# Fitting a helical minibinder to archaeal translation initiation factor 5A

A surface made of strands and loops poses a mixed chemical problem. Oily side chains lie beside amides, acids and exposed backbone, and a binder has to cover the former without stripping the latter of their hydrogen bonds. The target here, translation initiation factor 5A from Archaea, presents such a surface to a helical minibinder of 67 residues.

Target sequence: MKQQVEVKELKEGKYVLADDEPCVIKSIQKSKPGKHGSAKARIEAIGIFDGQKRSIISSVSAKTYVPIVERKSAQVLSISSNIAQLMDMETYTTFELTIPEDYKDRVTEGKDITYIEAMGKMKIDLR

Starting binder: DFRSFRELRIELFLLQREQAENGGRVDPRMAAALRRALRALQNSPDRNEPRVRRMRAAIERLLAQAQ

Structure prediction before any mutation:
């Protein structure tokens, strides 16, 4: 799910879609290239799910999209290697997610964990 | 059988863990346990609460996977 906003509404630390990928905005630099031109924004962002850097250059009055990002709870059913089988605590549906290396000691069987979901993608996020 | 919602959630968790260990299959013992849990939720005074309806739907989906 996504919403349309104007580029000028974007802020550092918030979300944006870049090349249809949900991203976290790391910086926004605004400039006005001439007296008669509209202000431009250069947005640097990092993909939530792939960690890749992306840039957007656009007029501040242009339209763009932001993802609806949800934080959800799941319980760990089992762990095999670096993959956790999970049960969502509201829907009780099961699915698998990779355990990030920095969380490997914090994801254990029977424990509740937080995951994020946006645009049909999911990842474990214990922050 | 007077199990609380929390106890039924824990049982559902354990059954789904067993399902995962059983190659994703729902065998007749698990199906019987799922049917007992479903009856308990259907007979609860809270049967129309959204969380209870969601748990009933999840159990029904698992039962549809049974032989």
């Amino acid at each position: 799910m996504k919403q349309q906003v104007e580029v000028k509404e974007l802020k550092e630390g918030k979300y944006v879609l870049a090349d249809d990928e949900p991203c976290v905005i790391k910086s926004i630099q605004k400039s006005k290239p001439g007296k008669h031109g509209s202000a431009k924004a250069r947005i640097e962002a990092i993909g939530i799910f792939d960690g890749q850097k992306r840039s957007i250059i656009s007029s501040v009055s242009a339209k763009t999209y932001v993802p609806i990002v949800e934080r959800k709870s799941a319980q760990v059913l089992s762990i095999s290697s670096n993959i956790a089988q999970l049960m969502d605590m509201e829907t009780y549906t099961t699915f698998e997610l990779t355990i990030p290396e920095d969380y490997k000691d914090r994801v254990t069987e029977g424990k509740d964990i937080t995951y994020i979901e946006a645009m049909g993608k999911m990842k474990i996020d214990l922050r | 059988d007077f199990r609380s919602f929390r106890e039924l959630r824990i049982e559902l968790f354990l059954l789904q863990r067993e399902q995962a260990e059983n190659g994703g299959r729902v065998d007749p013992r698990m199906a019987a346990a799922l049917r007992r849990a479903l009856r308990a939720l259907q007979n609860s005074p809270d049967r129309n609460e959204p969380r209870v309806r969601r748990m009933r739907a999840a159990i029904e989906r698992l039962l549809a996977q049974a032989q």

All structures are computed, as is the direction of every change in binding, and none of this has been checked by experiment. Each design is compared with the baseline, the best design so far, which at first is the starting binder.

## R9Y, F13V, M55F and A58S

What happens when four contact residues change together? The binder's Arg9 lies against target Met89 and Tyr92, and its Phe13 covers target Gln75, Val76, Leu77 and Met87. From helix 3, binder Met55 and Ala58 also touch that Tyr92.

The design ranks lower and has no reliable placement on the target. No single replacement can be blamed, and none is kept.

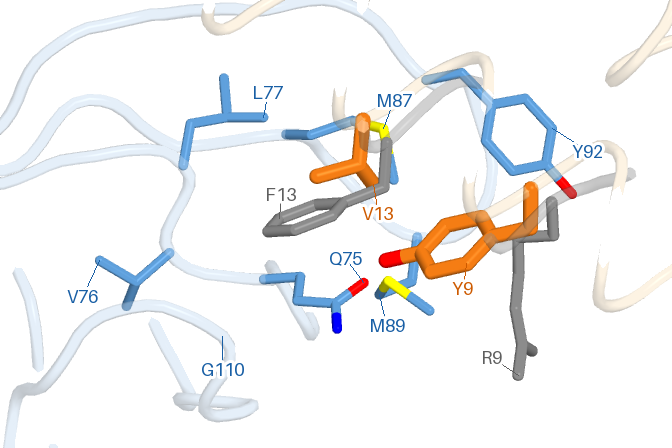
F13V and R9Y are overlaid on the earlier pose, with old side chains gray, new ones orange, and target residues, including Gln75, Leu77, Met87 and Tyr92, blue. In every panel, a dashed line is a polar contact in that particular model; some don't hold up in repeat predictions, and the text doesn't count them.

## R9Y

How does tyrosine alone fare in place of binder Arg9, which rests on target Met89 and Tyr92?

It is predicted to bind more weakly, so Arg9 stays. The replacement trades a flexible cation for a stiff ring, but the modelled complex is too uncertain to show why that hurts in this setting.

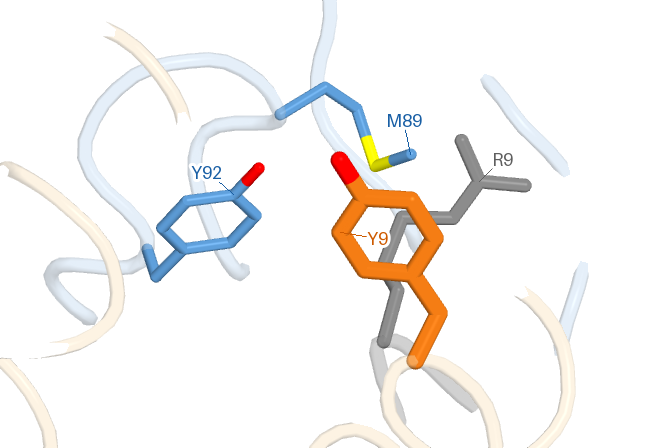
R9Y is laid onto the earlier pose beside target Met89 and Tyr92.

## F13M

Can methionine stand in for binder Phe13 against target Gln75, Val76, Leu77 and Met87?

The modelled interaction gets weaker, and Phe13 remains. No clear binding geometry emerges, though a flexible chain plausibly covers this patch less well than a broad ring.

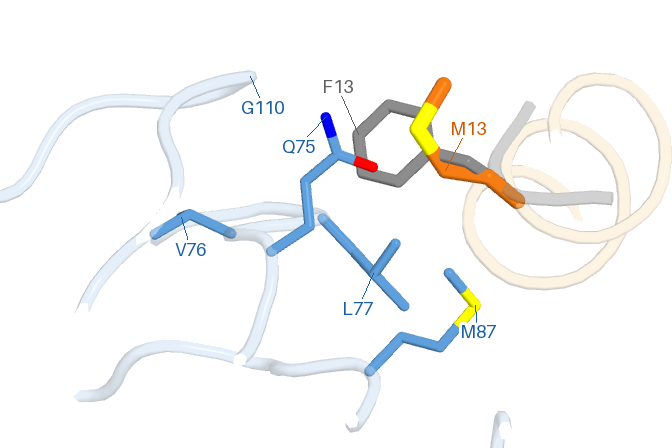
F13M is shown with target Gln75, Val76, Leu77 and Met87.

## R54E

Binder Arg54, in helix 3, hydrogen-bonds to the backbone of target Glu90. What does reversing its charge do?

The replacement is expected to reduce affinity and is dropped. Its contacts cannot be assigned, but glutamate cannot donate that bond and may be repelled by the acidic loop.

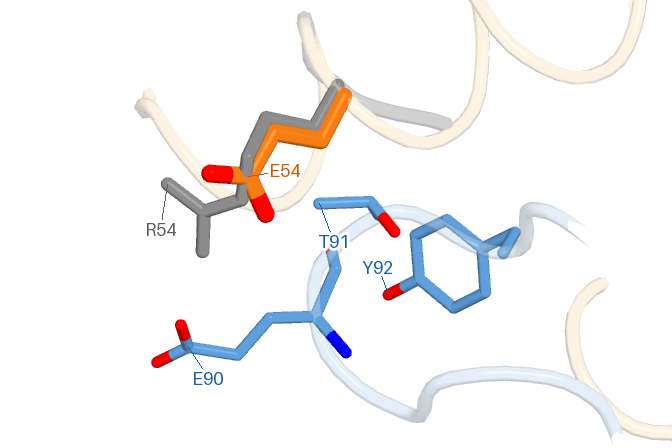
R54E is overlaid on the earlier pose near target Glu90, Thr91 and Tyr92.

## R54Y

What if an uncharged ring replaces binder Arg54 at the backbone of target Glu90?

This design also ranks lower, with its docking unresolved, and Arg54 stays. Charge repulsion cannot explain both results, which suggests that arginine's reach and hydrogen bonding matter.

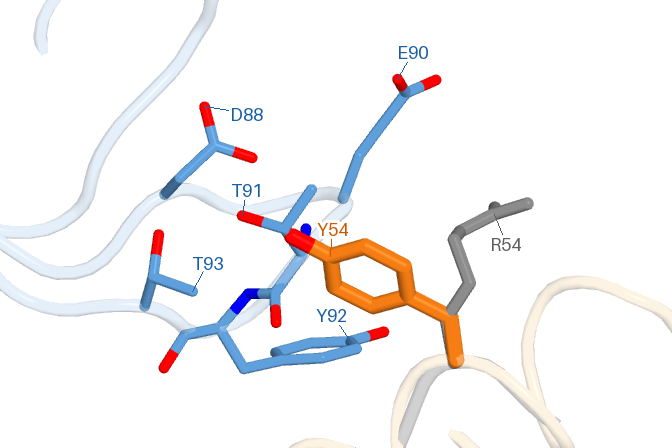
R54Y is laid onto the earlier pose near target Asp88, Glu90 and Tyr92.

## R17K

Binder Arg17, in helix 1, leans on target Leu77. Does exchanging one positive side chain for another matter?

The design is predicted to bind far more tightly and becomes the baseline. Lys17 keeps the Leu77 contact and adds a salt bridge to target Glu109. Its compact charged tip probably meets that acid better, enough to outweigh the like charge of binder Glu21, which now lies close to Glu109 too.

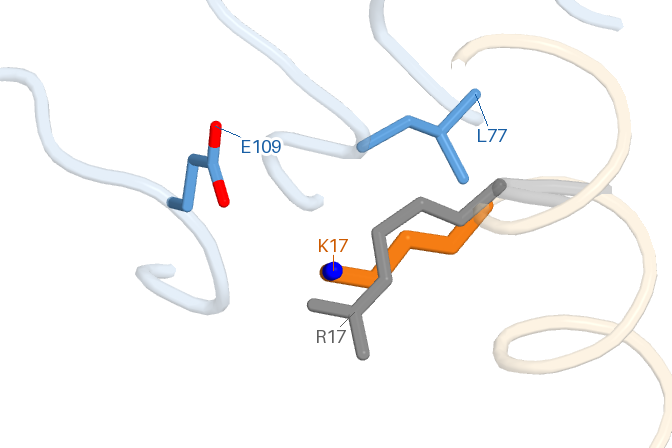
R17K is shown with target Leu77 and Glu109.

## R9Y, Q19I, A20L and A37L

What comes of making four binder positions more hydrophobic? Arg9 touches target Met89 and Tyr92, and Ala20 only grazes target Ser78 and Gln85. The binder's Gln19 and, in helix 2, Ala37 have no lasting target contact.

The design ranks higher, and all four replacements are carried forward. Tyr9 hydrogen-bonds to target Gln75 and lies against Gln75, Met87 and Tyr92, while Leu20 reaches target Gln85. Ile19 and Leu37 still make no steady contact.

Elsewhere, binder Gln16 meets target Met87, and target Tyr92 gains packing from binder Arg54 and a backbone hydrogen bond with binder Arg51. Binder Lys17 loses its packing against target Leu77. Since R9Y alone ranks lower in the starting binder, its value seems to depend on its surroundings, and the gain cannot be assigned to one replacement.

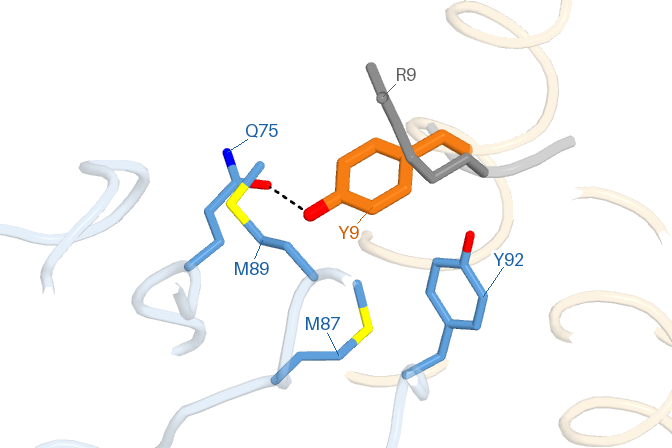
R9Y is shown among target Gln75, Met87, Met89 and Tyr92.

## F13L

How does leucine compare with binder Phe13 over target Gln75, Val76, Leu77 and Met87?

It is predicted to be harmful and is not kept. Leu13 misses Val76, and binder Tyr9 loses its packing against Gln75. The smaller side chain probably leaves the patch underfilled.

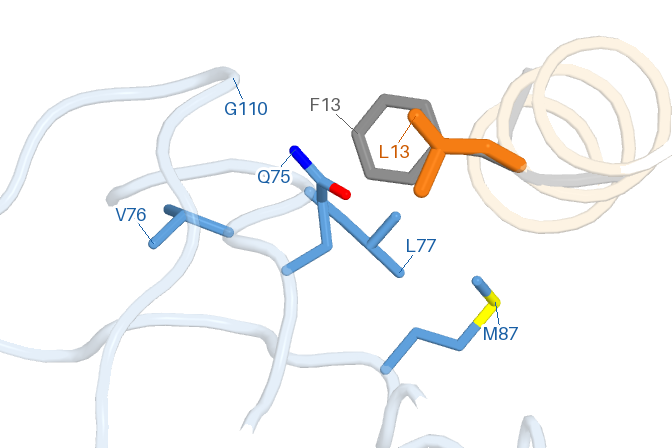
F13L appears beside target Gln75, Val76, Leu77 and Met87.

## Y9W

Binder Tyr9 bonds to target Gln75 and touches target Met87 and Tyr92. What does a larger aromatic group do here?

The modelled interaction gets much weaker, so Tyr9 stays. There is no dependable pose to inspect, but tryptophan lacks the hydroxyl and may be too bulky.

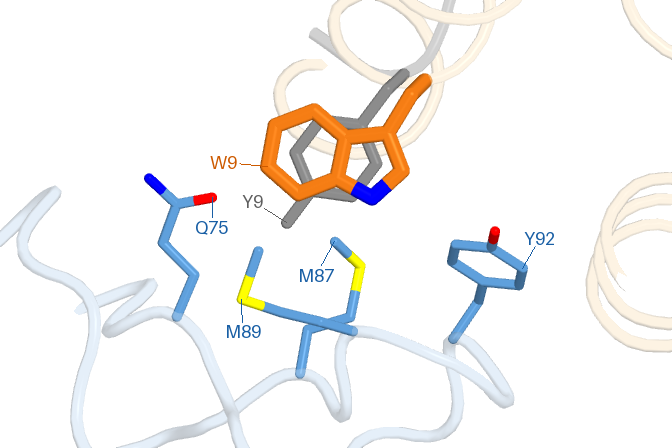
Y9W is shown with target Gln75, Met87, Met89 and Tyr92.

## F13V

What does valine, on its own, do where binder Phe13 spans target Gln75, Val76, Leu77 and Met87?

The design ranks lower and is set aside. Val13 only brushes Gln75, Leu77 and Met87, and binder Lys17 loses a hydrogen bond that it makes to the Leu77 backbone in the baseline. Together with methionine and leucine, this points to a need for the ring's breadth.

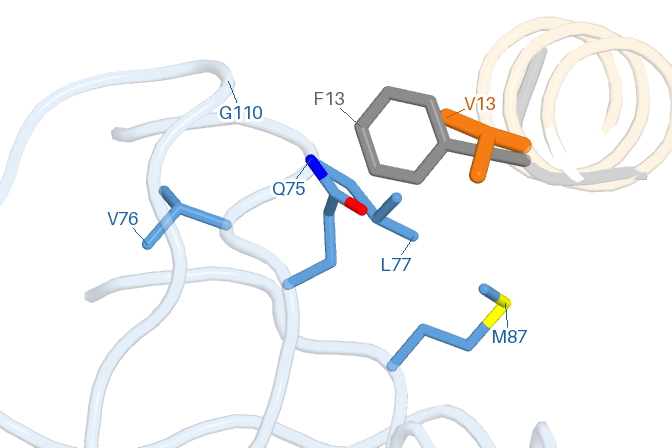
F13V is drawn against target Gln75, Val76, Leu77 and Met87.

## A58Y

Binder Ala58 offers just a methyl group to target Tyr92. What changes with a whole phenol ring?

The replacement is predicted to be harmless but no help, so Ala58 stays. Tyr58 hydrogen-bonds to the backbone of target Tyr92 and contacts both it and Thr93. Binder Tyr9 gains target Met89, but binder Arg54 stops packing against Tyr92, so gains and losses may cancel.

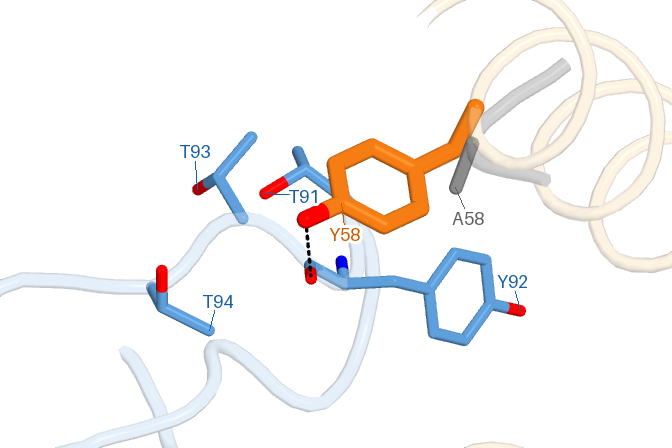
A58Y is shown beside target Thr91, Tyr92, Thr93 and Thr94.

## L12F

Binder Leu12 touches target Tyr92 from helix 1. How does an aromatic neighbor compare?

The design ranks about the same, and the baseline is unchanged. Phe12 touches only that same tyrosine, so either hydrophobic side chain apparently serves.

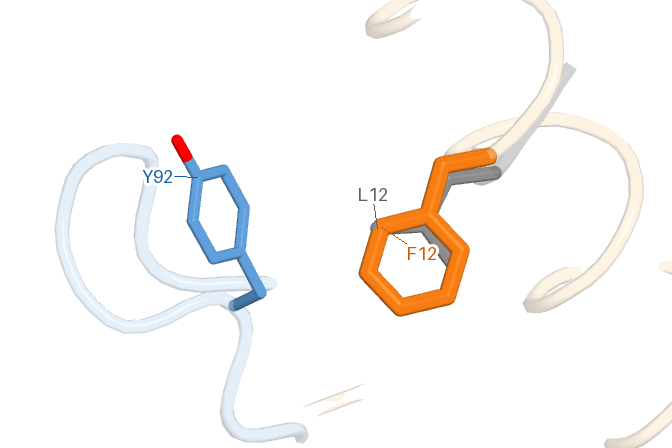
L12F is shown next to target Tyr92.

## M55E

What follows when glutamate replaces binder Met55, which sits against target Tyr92?

The design is predicted to bind far more weakly, and Met55 stays. No trustworthy arrangement of the complex is found. A likely cost is pressing a water-loving carboxylate against a ring that had a nonpolar partner.

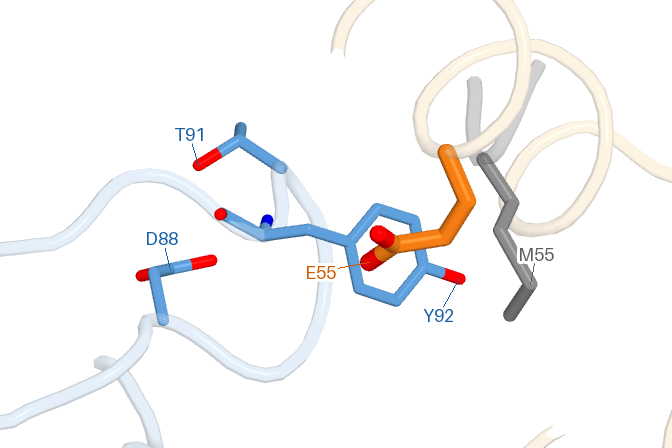
M55E is overlaid on the earlier pose near target Asp88, Thr91 and Tyr92.

## Y9R, K17R, L20M and R54K

What if two positions revert while two others take similar side chains? On the binder, Tyr9 bonds to target Gln75, Lys17 to target Leu77 and Glu109, and Arg54 to target Glu90, while Leu20 touches target Gln85.

This design ranks far lower and is discarded. Its placement is uncertain and the effects cannot be separated, though undoing R17K, a large gain by itself, plausibly contributes.

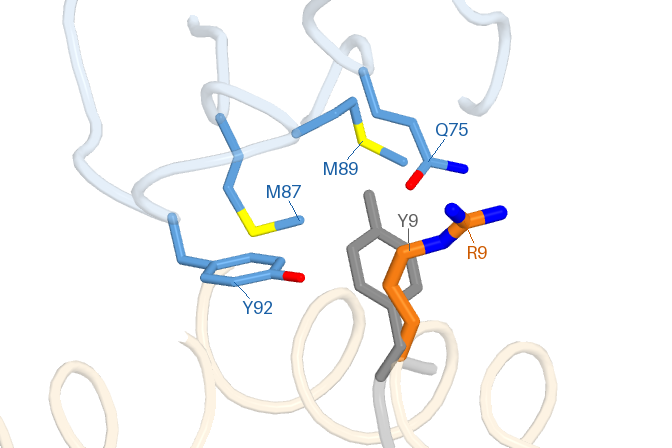
Y9R is shown with target Gln75, Met87, Met89 and Tyr92.

## Y9F

Binder Tyr9 lays its ring on target Gln75, Met87 and Tyr92 and hydrogen-bonds to Gln75. What does removing just the hydroxyl do?

It is expected to reduce affinity sharply, so Tyr9 is retained. Phe9 keeps the packing and even adds target Met89, but the hydrogen bond is gone. This is the clearest sign that the bond to Gln75 matters in this baseline.

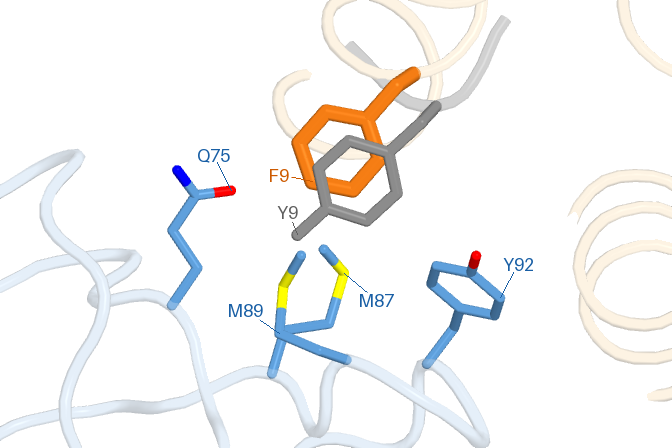
Y9F appears among target Gln75, Met87, Met89 and Tyr92.

## A58E

How does an acid fare in place of binder Ala58, beside target Tyr92?

Predicted binding is about unchanged, and Ala58 stays. Glu58 rests against target Tyr92 and Thr93. Unlike position 55, this position may be open enough for a charge to remain in water.

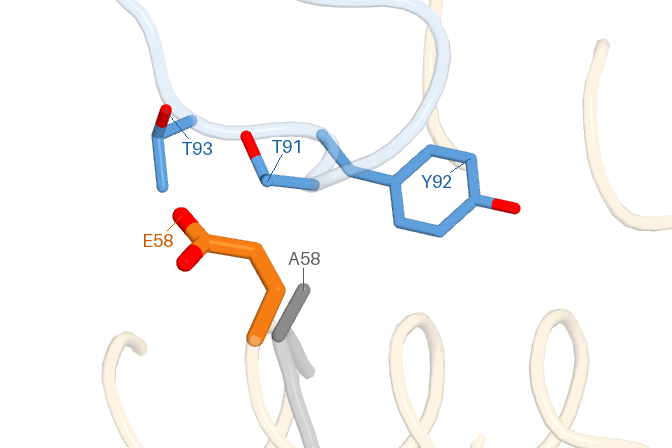
A58E is shown with target Thr91, Tyr92 and Thr93.

## I10D

Binder Ile10, in helix 1, makes no steady contact with the target. Does aspartate there make a difference?

The replacement is predicted to be helpful and joins the baseline. Asp10 has no steady target contact either, although neighboring Tyr9 now touches target Met89. That contact also appears with A58Y without any benefit, so the contacts do not explain the gain.

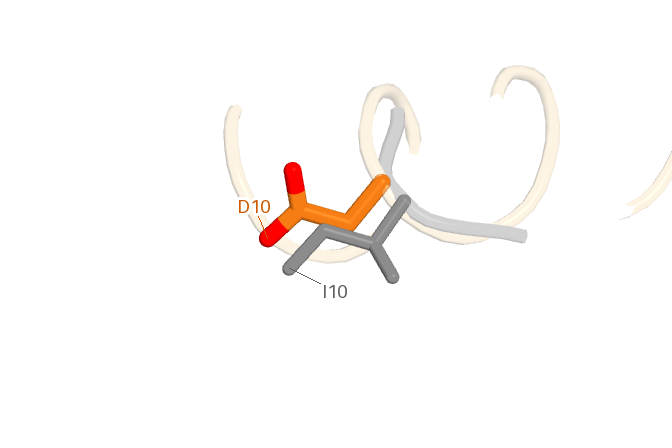
I10D is shown with no target residue near enough to draw.

## The resulting binder

The best design overall carries R9Y, I10D, R17K, Q19I, A20L and A37L. It ranks far higher than the starting binder, and its interface is predicted with confidence.

Final sequence: DFRSFRELYDELFLLQKEILENGGRVDPRMAAALRRLLRALQNSPDRNEPRVRRMRAAIERLLAQAQ

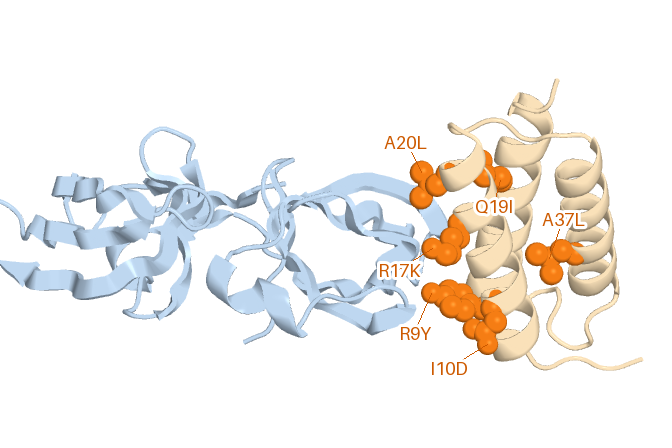
The whole final complex is shown with the target pale blue, the binder pale orange and side chains that differ from the start as orange spheres.

## What this target wants from a binder

The predictions favor a hydrophobic center flanked by well-placed polar bonds. On binder helix 1, that means phenylalanine at 13 over target Gln75, Val76, Leu77 and Met87, and lysine at 17 reaching target Glu109 and the Leu77 backbone. In this improved setting, they also favor tyrosine at 9, bonded to target Gln75. Binder Gln16 and Leu20 extend the contact, though neither is tested alone.

Target Tyr92 is surrounded by the binder's Tyr9, Leu12, Arg54, Met55 and Ala58. Here the predictions favor arginine at 54 for the backbone of target Glu90, and nonpolar methionine at 55. Positions 12 and 58 accept the larger residues tried without gain, and aspartate is favored over isoleucine at 10 for unclear reasons.

The predictions argue against smaller side chains at 13, phenylalanine or tryptophan in place of Tyr9, arginine at 17, tyrosine at 54, and an acid at either 54 or 55.